# Editing a minibinder against phosphoglycerate mutase

Target, a phosphoglycerate mutase from Pseudomonadota: MSEILIFRHGPTVWNAEKRMQGRSDISLSGQGIETVKKWQLPKEWMDVSWYVSPLQRAQETAKLLGRKKFKTDPLLIEMSWGNWEGQRLPELREKLGPEMEKMEALGLDLCPPDGESPRDVQERLKPFLGRIAKSNQSIVSVSHKGVLRALYAAATNWDMRGKPKEKIRDNCAHLFQISSAGKISVKTMNISLLSSIDFFPRPTKLSNPSEEAL

Starting binder, 64 residues: KSMKEKVKEVVKYAEEMGFSPEEVIEAIRRFKEEKKEEGIKLPPEMEELAERILELYEEILRKK

Predicted starting complex, target first:
Amino acid sequence: MSEILIFRHGPTVWNAEKRMQGRSDISLSGQGIETVKKWQLPKEWMDVSWYVSPLQRAQETAKLLGRKKFKTDPLLIEMSWGNWEGQRLPELREKLGPEMEKMEALGLDLCPPDGESPRDVQERLKPFLGRIAKSNQSIVSVSHKGVLRALYAAATNWDMRGKPKEKIRDNCAHLFQISSAGKISVKTMNISLLSSIDFFPRPTKLSNPSEEAL
Amino acid sequence: KSMKEKVKEVVKYAEEMGFSPEEVIEAIRRFKEEKKEEGIKLPPEMEELAERILELYEEILRKK
Repeated sequence: MSEILIFRHGPTVWNAEKRMQGRSDISLSGQGIETVKKWQLPKEWMDVSWYVSPLQRAQETAKLLGRKKFKTDPLLIEMSWGNWEGQRLPELREKLGPEMEKMEALGLDLCPPDGESPRDVQERLKPFLGRIAKSNQSIVSVSHKGVLRALYAAATNWDMRGKPKEKIRDNCAHLFQISSAGKISVKTMNISLLSSIDFFPRPTKLSNPSEEAL
Repeated sequence: KSMKEKVKEVVKYAEEMGFSPEEVIEAIRRFKEEKKEEGIKLPPEMEELAERILELYEEILRKK
């Protein structure tokens, strides 16, 4: 049985501005770099193979965590938000009004114009999960909120309509198990990436605009 | 790093920042409560570190 420890990249300027990023190749913000520098993974995970989304923000996150060598995998790229990329989510919701509400209610089948649905993401993740299952190796992945949500939905049979059983938090790693047959399940969600310095108040605050994204 | 070394690092940081023993205990308890309320799991090593720091500072207060 293989395990995947997966987490979202560090903060970007577009996260702070509540802009949908998708496949747009936005780098970590200066504050995002400082945030990731303070993250710590459990020691046993630093020596496994790392698979990272090809987008700069994910690769930068892995490098800042001390990974000199990792594999990029295009199947881990963020859900495409198509024509919505670059737009601020609150403004898009206001502009589209009830139509946006109907689209967001589609759950797994929400598909921005020229984009992907979470179901499309689940389908493209199957070959990646199959390779990890066959390897019988535990791995780390650095990816995106859209991928995490799609993966969690597959692991819990959640149709992405309504709230998930567990909120998928930033600054956390999420541990999944993969059977030899490639079936994904949750082992532990929301394992803190924070370090002992975070016991005490700090001046830097993480942005959470993506928690409002689909 | 060993757990003993990690404890020393936290103590050094708290002293450099001027936290009293009461303030250290309060900060760690608030941190743990906030993460629990958020449904965030601390790694076992971090849980052990927090407990050892609490024990150390609680002992300091009991001897005064």

The site lay mainly near the target's C-terminus, where a loop running from Met189 to Ser195 led into a short helix, Ser196 to Phe199, followed by Phe200, Pro201 and Arg202. The binder's three helices gathered around the two phenylalanines, while its loop between helices 2 and 3 ran alongside target Asn190 to Ser192, near Arg169.

Every structure and binding change described here was computed, and none was measured. Each mutant was made from the current lead, initially the starting binder, and compared with it.

## Mutant 1: Phe31→Tyr and Met46→Trp

Binder Phe31, in helix 2, touched target Leu194, Asp198 and Phe199. Binder Met46, in helix 3, touched target Leu194, Ser195 and Phe199. When we introduced Phe31→Tyr and Met46→Trp, what we saw was much looser predicted binding.

The mutant could not be placed reliably on the target and was dropped. An added hydroxyl and a bulky indole may have crowded the same patch, though either alone could have been responsible.

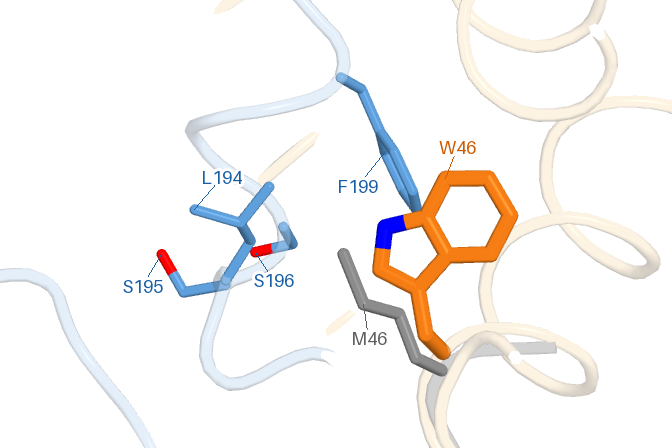
Met46→Trp overlaid on the earlier pose, with the old side chain gray, the new one orange, and target Leu194, Ser195, Ser196 and Phe199 blue. Throughout, dashed lines are the polar contacts of just the one model drawn; some don't hold up in repeat predictions, and the text doesn't count them.

## Mutant 2: Lys6→Trp and Met46→Gly

Binder Lys6, in helix 1, sat near the similarly charged target Lys43, and Met46 lay against the target's Leu194 and Phe199 patch. Introduced into the binder, Lys6→Trp and Met46→Gly gave a predicted affinity that was severely compromised.

No dependable pose emerged. Glycine has no side chain to cover a hydrophobic surface and tends to destabilize helices, which may have outweighed any relief of repulsion. The tryptophan's own effect remained unknown.

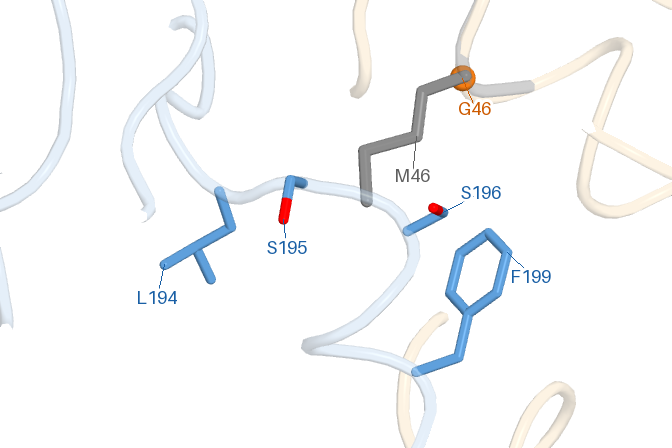
Met46→Gly overlaid on the earlier pose, beside target Leu194, Ser195, Ser196 and Phe199.

## Mutant 3: Lys41→Ile

Binder loop residue Lys41 formed a salt bridge with target Glu166, and its backbone hydrogen-bonded to the backbone of target Asn190 and Ser192. Against the current lead, Lys41→Ile likely won on predicted binding, by a wide margin.

Isoleucine gave up the salt bridge, kept the backbone bonds and settled against target Thr188 and Ile191. Exposed salt bridges often contribute little, whereas a β-branched side chain can bury nonpolar surface and favor an extended backbone, which plausibly suited this pairing. This mutant became the current lead.

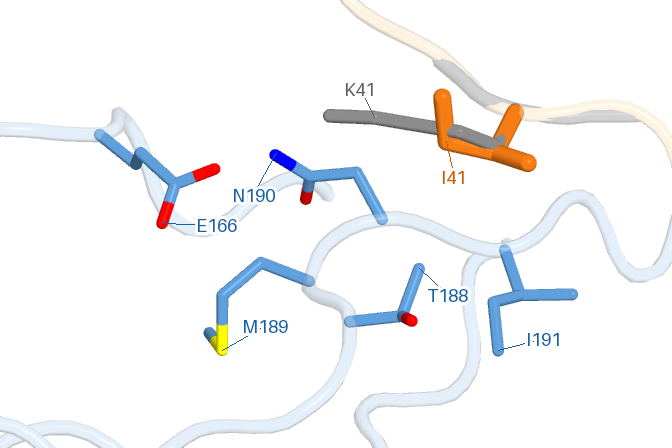
Lys41→Ile with target Glu166, Thr188, Met189, Asn190 and Ile191.

## Mutant 4: Ile41→Glu

Binder Ile41 now rested on target Thr188 and Ile191, beside its backbone hydrogen bonds. When we introduced Ile41→Glu, what we saw was far looser binding in the model.

The complex became too uncertain to read. Glutamate probably sacrificed the nonpolar contact while bringing negative charge near target Glu166, which would explain why it failed to hold a pose where lysine had. Ile41 stayed.

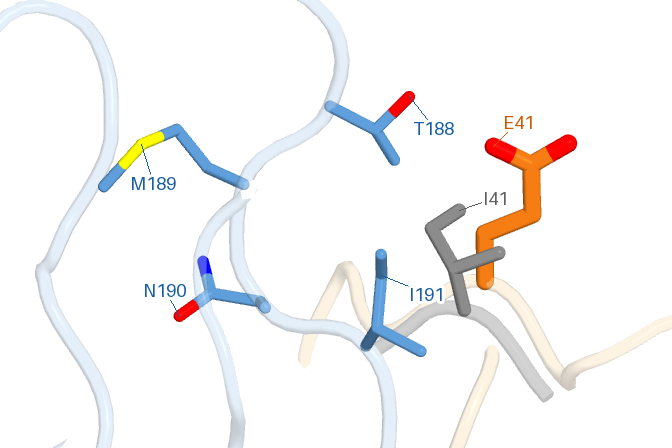
Ile41→Glu overlaid on the earlier pose, beside target Thr188, Met189, Asn190 and Ile191.

## Mutant 5: Glu38→Leu

Binder Glu38, in helix 2, lay against target Arg169 and hydrogen-bonded to it through its own backbone. Introduced into the binder, Glu38→Leu gave a computed affinity that was badly compromised.

No trustworthy arrangement was found. Leucine could in principle make the same backbone bond, so the contacts did not fully explain the loss. An acidic side chain may simply have suited the arginine's surroundings better.

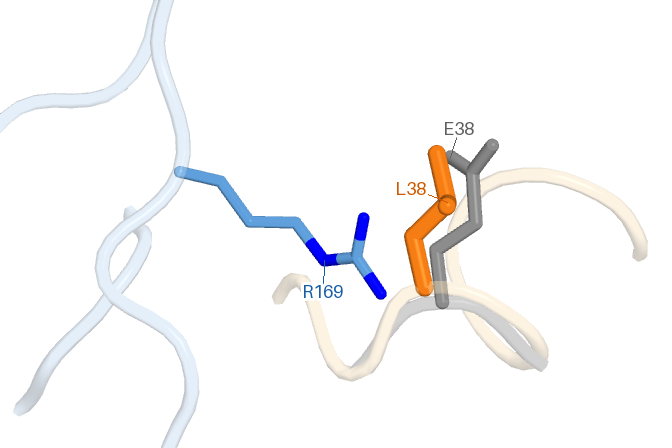
Glu38→Leu overlaid on the earlier pose, beside target Arg169.

## Mutant 6: Tyr13→Ile and Leu49→Tyr

Binder Tyr13, in helix 1, covered target Ile197 and Phe200, while Leu49, in helix 3, met target Phe199. Against the current lead, Tyr13→Ile with Leu49→Tyr likely lost heavily on predicted binding.

Ile13 reached only Phe200, and Tyr49 touched Ile197 instead of Phe199. Binder Phe31 and Met46 also picked up Ile197, but Phe31 lost Leu194 and Asp198, and Met46 lost Phe199. The interface seemed to have shifted into a poorer fit.

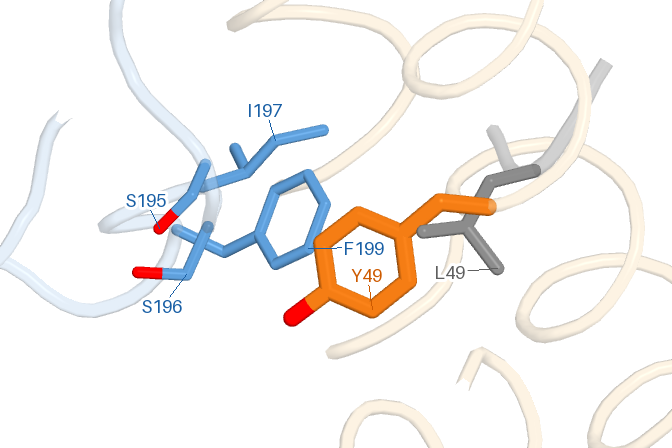
Leu49→Tyr with target Ser195, Ser196, Ile197 and Phe199.

## Mutant 7: Tyr13→Ile and Ala14→Ser

In helix 1, binder Tyr13 and Ala14 both bordered target Phe200, with Tyr13 also reaching Ile197. When we introduced Tyr13→Ile and Ala14→Ser, what we saw was much looser modelled binding.

Both new residues kept those partners, yet binder Phe31 lost target Leu194. The contacts explained little of so large a drop. The missing ring or the new hydroxyl may have disturbed the fit around Phe200.

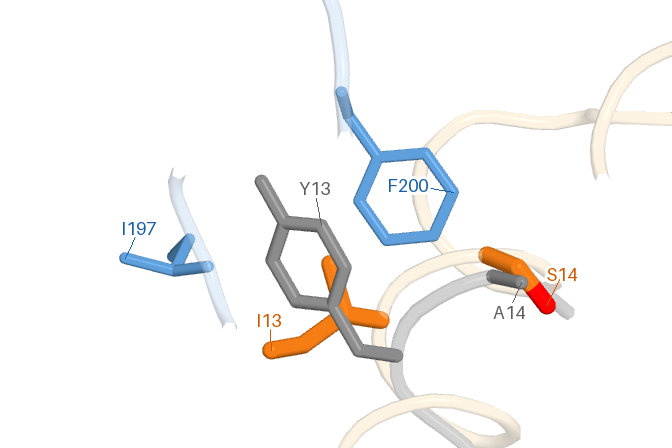
Tyr13→Ile and Ala14→Ser with target Ile197 and Phe200.

## Mutant 8: Met46→Glu

Binder Met46 spanned target Leu194, Ser195 and Phe199. Introduced into the binder on its own, Met46→Glu gave a predicted affinity that was greatly compromised.

Glu46 left those partners for target Ser196 and hydrogen-bonded to its backbone. Binder Leu49 also gained Ser196, but Ala14 lost Phe200 and Phe31 lost Leu194. The new hydrogen bond apparently could not pay for abandoning a hydrophobic patch that suited methionine's flexible, nonpolar chain.

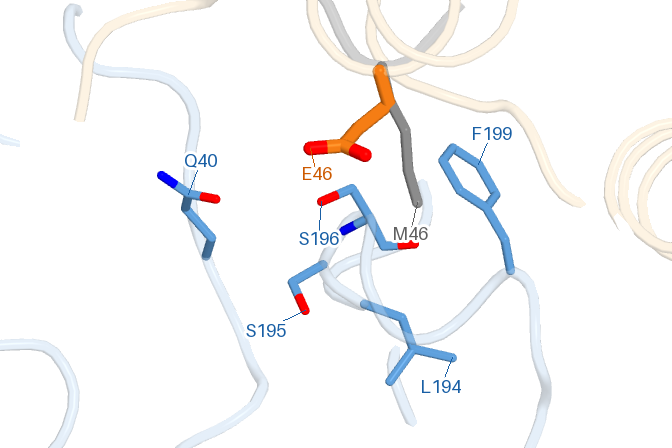
Met46→Glu with target Gln40, Leu194, Ser195, Ser196 and Phe199.

## Mutant 9: Phe19→Met and Leu49→Lys

Binder Phe19, in the loop after helix 1, leaned on target Phe200 and Pro201, and Leu49 touched target Phe199. Against the current lead, Phe19→Met with Leu49→Lys likely lost by a large computed margin.

The model settled on no convincing binding mode. Removing a ring beside Phe200 and placing a charge beside Phe199 could each have been costly, and their effects could not be separated.

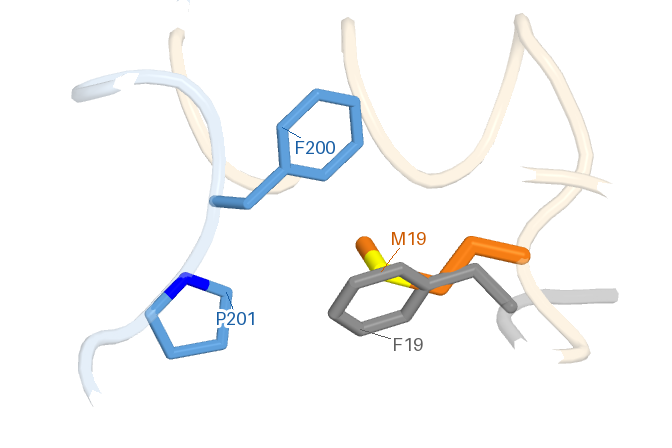
Phe19→Met overlaid on the earlier pose, beside target Phe200 and Pro201.

## Mutant 10: Phe19→Gln and Ala50→Leu

Binder Phe19 lay against target Phe200 and Pro201, while Ala50, in helix 3, sat against target Phe199. When we introduced Phe19→Gln and Ala50→Leu, what we saw was far looser predicted binding.

The binder's placement was unreliable. Glutamine is a poor substitute for a flat, nonpolar ring, and leucine may have overfilled the space beside Phe199.

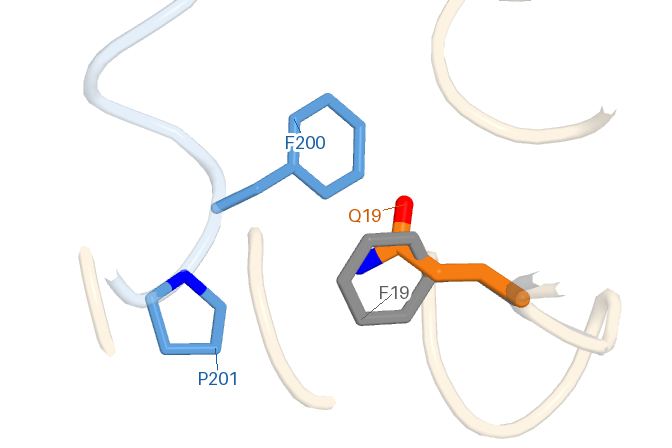
Phe19→Gln overlaid on the earlier pose, beside target Phe200 and Pro201.

## Mutant 11: Ile28→Leu and Gly39→Gln

Binder Ile28, in helix 2, contacted target Phe199, and Gly39, in the following loop, only grazed target Asn190. Introduced into the binder, Ile28→Leu and Gly39→Gln gave an expected affinity that was sharply compromised.

There was no credible pose to inspect. Leucine's different branching may have fitted Phe199 poorly, or the loop may have needed backbone angles that glycine adopts most easily.

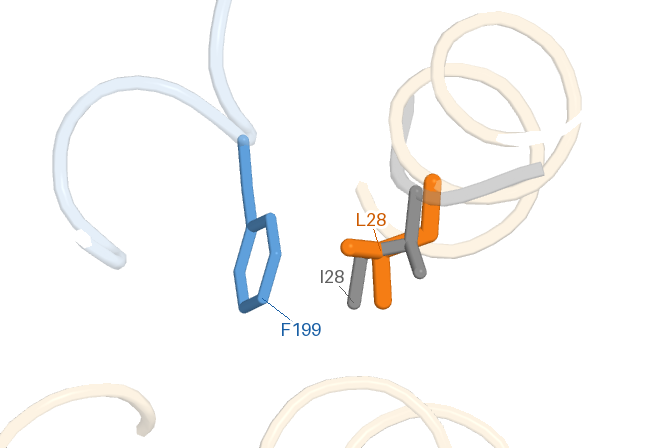
Ile28→Leu overlaid on the earlier pose, beside target Phe199.

## Mutant 12: Tyr13→Val and Leu42→Ile

Binder Tyr13 bridged target Ile197 and Phe200, while loop residue Leu42 just brushed target Ser192. Against the current lead, Tyr13→Val with Leu42→Ile likely lost on modelled binding, and by a long way.

Val13 retained only Phe200, and Ile42 made no lasting contact with the target. Binder Met17 gained Phe200, but Phe31 lost Leu194. That loss accompanied every replacement of Tyr13, suggesting that its ring helped seat the binder, although it was never edited alone.

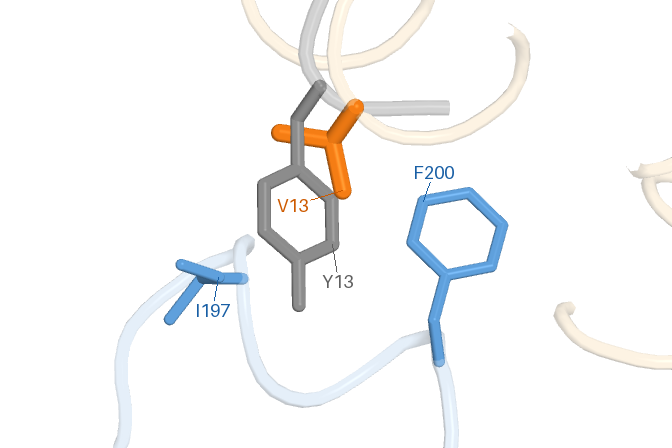
Tyr13→Val with target Ile197 and Phe200.

## Mutant 13: Ala14→Gly and Met46→Tyr

Binder Ala14 touched target Phe200, and Met46 touched target Leu194, Ser195 and Phe199. When we introduced Ala14→Gly and Met46→Tyr, what we saw was much looser computed binding.

Gly14 hardly reached Phe200. Tyr46 stayed against Leu194 and hydrogen-bonded to its backbone, but left Ser195 and Phe199, and binder Phe31 lost Leu194. Thinner coverage of both phenylalanines was a plausible cause.

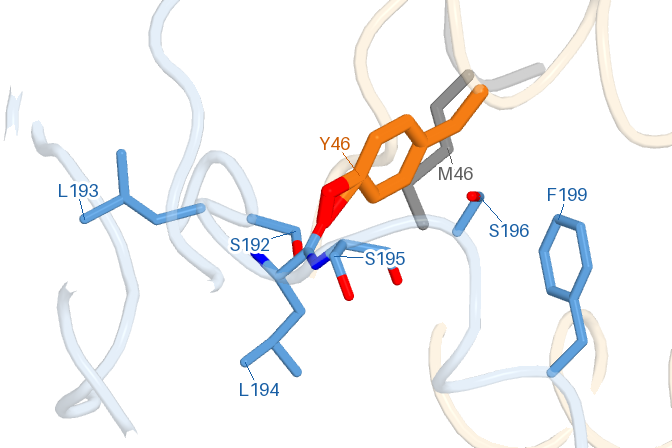
Met46→Tyr with target Ser192, Leu193, Leu194, Ser195, Ser196 and Phe199.

## Mutant 14: Phe19→Tyr and Ala27→Ser

Binder Phe19 contacted target Phe200 and Pro201, and Ala27, in helix 2, also contacted Phe200. Introduced into the binder, Phe19→Tyr and Ala27→Ser gave a predicted affinity that was improved.

Tyr19 kept a ring against Phe200, reached Arg202 and hydrogen-bonded to the backbone of Pro201. Ser27 hydrogen-bonded to the backbone of Phe199. Binder Ile28 gained Phe200, while Leu49 lost Phe199. The hydroxyls probably helped by satisfying target backbone groups with little change in shape, though neither was tested alone. Both edits joined Ile41 in the current lead.

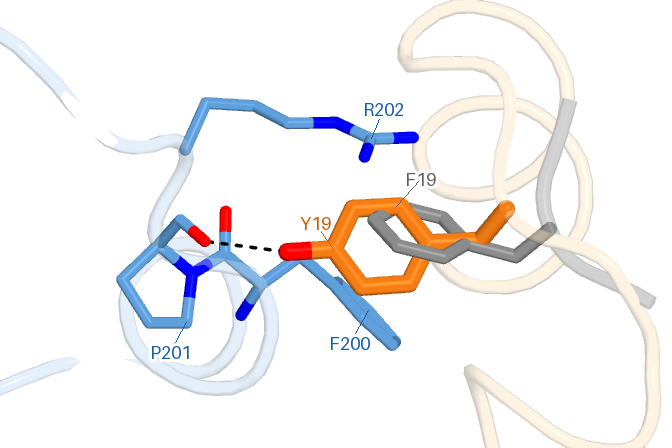
Phe19→Tyr with target Phe200, Pro201 and Arg202.

## Mutant 15: Val10→Thr and Val24→Ala

Binder Val10, in helix 1, and Val24, in helix 2, both touched target Phe200. Against the current lead, Val10→Thr with Val24→Ala likely won on predicted binding.

Both positions kept Phe200, and Thr10 also met target Ser196 and hydrogen-bonded to it. Binder Ser27 gained Phe200, Ile53 gained Phe199, and Lys6 no longer sat close to target Lys43. Threonine offered valine's shape with a hydroxyl, and the smaller alanine may have let the phenylalanines settle more snugly. The pair shared the credit and was carried forward.

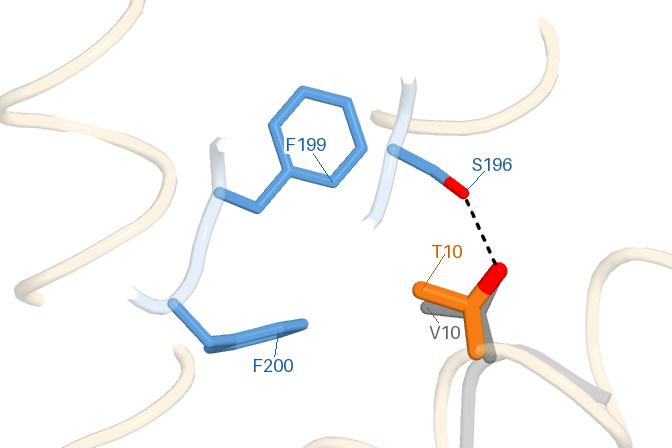
Val10→Thr with target Ser196, Phe199 and Phe200.

## The final design

Mutant 15 was the best design overall, carrying Val10→Thr, Phe19→Tyr, Val24→Ala, Ala27→Ser and Lys41→Ile. Its interface was modelled with confidence, and its predicted binding was far better than the starting binder's.

Final sequence: KSMKEKVKETVKYAEEMGYSPEEAIESIRRFKEEKKEEGIILPPEMEELAERILELYEEILRKK

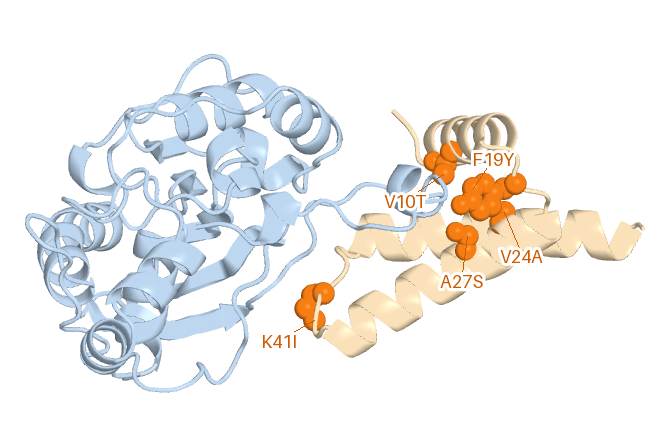
The final complex, with the target pale blue, the binder pale orange and the side chains that differ from the start as orange spheres.

## What this target wants from a binder

The predictions favor a close, mostly nonpolar enclosure for target Phe199 and Phe200. Binder Ile28, Phe31, Met46, Ala50 and Ile53 surrounded Phe199, with Phe31 and Met46 also covering Leu194. Around Phe200, the favored arrangement had aromatic rings at binder positions 13 and 19 and alanines at 14 and 24.

They also favor hydroxyls that find a partner while preserving the fit: binder Thr10 to target Ser196, Tyr19 to the Pro201 backbone and Ser27 to the Phe199 backbone. All came in paired edits, so their individual worth is uncertain.

In the binder loop, they favor isoleucine at position 41, the only gain traced to a single edit. Its backbone bonds to target Asn190 and Ser192 persisted in the final model, although its side-chain contacts did not stand out there. Binder Glu38 and Ile40 lay against target Arg169, and Pro43 against Ile191.

The clearest things to avoid are glutamate at binder position 41 or 46 and leucine at 38. Paired edits also argue, less directly, against removing the rings at 13 and 19 or putting glycine or an aromatic ring at 46. In these predictions, a new hydrogen bond did not make up for lost hydrophobic contact when it replaced Met46's hold on Phe199.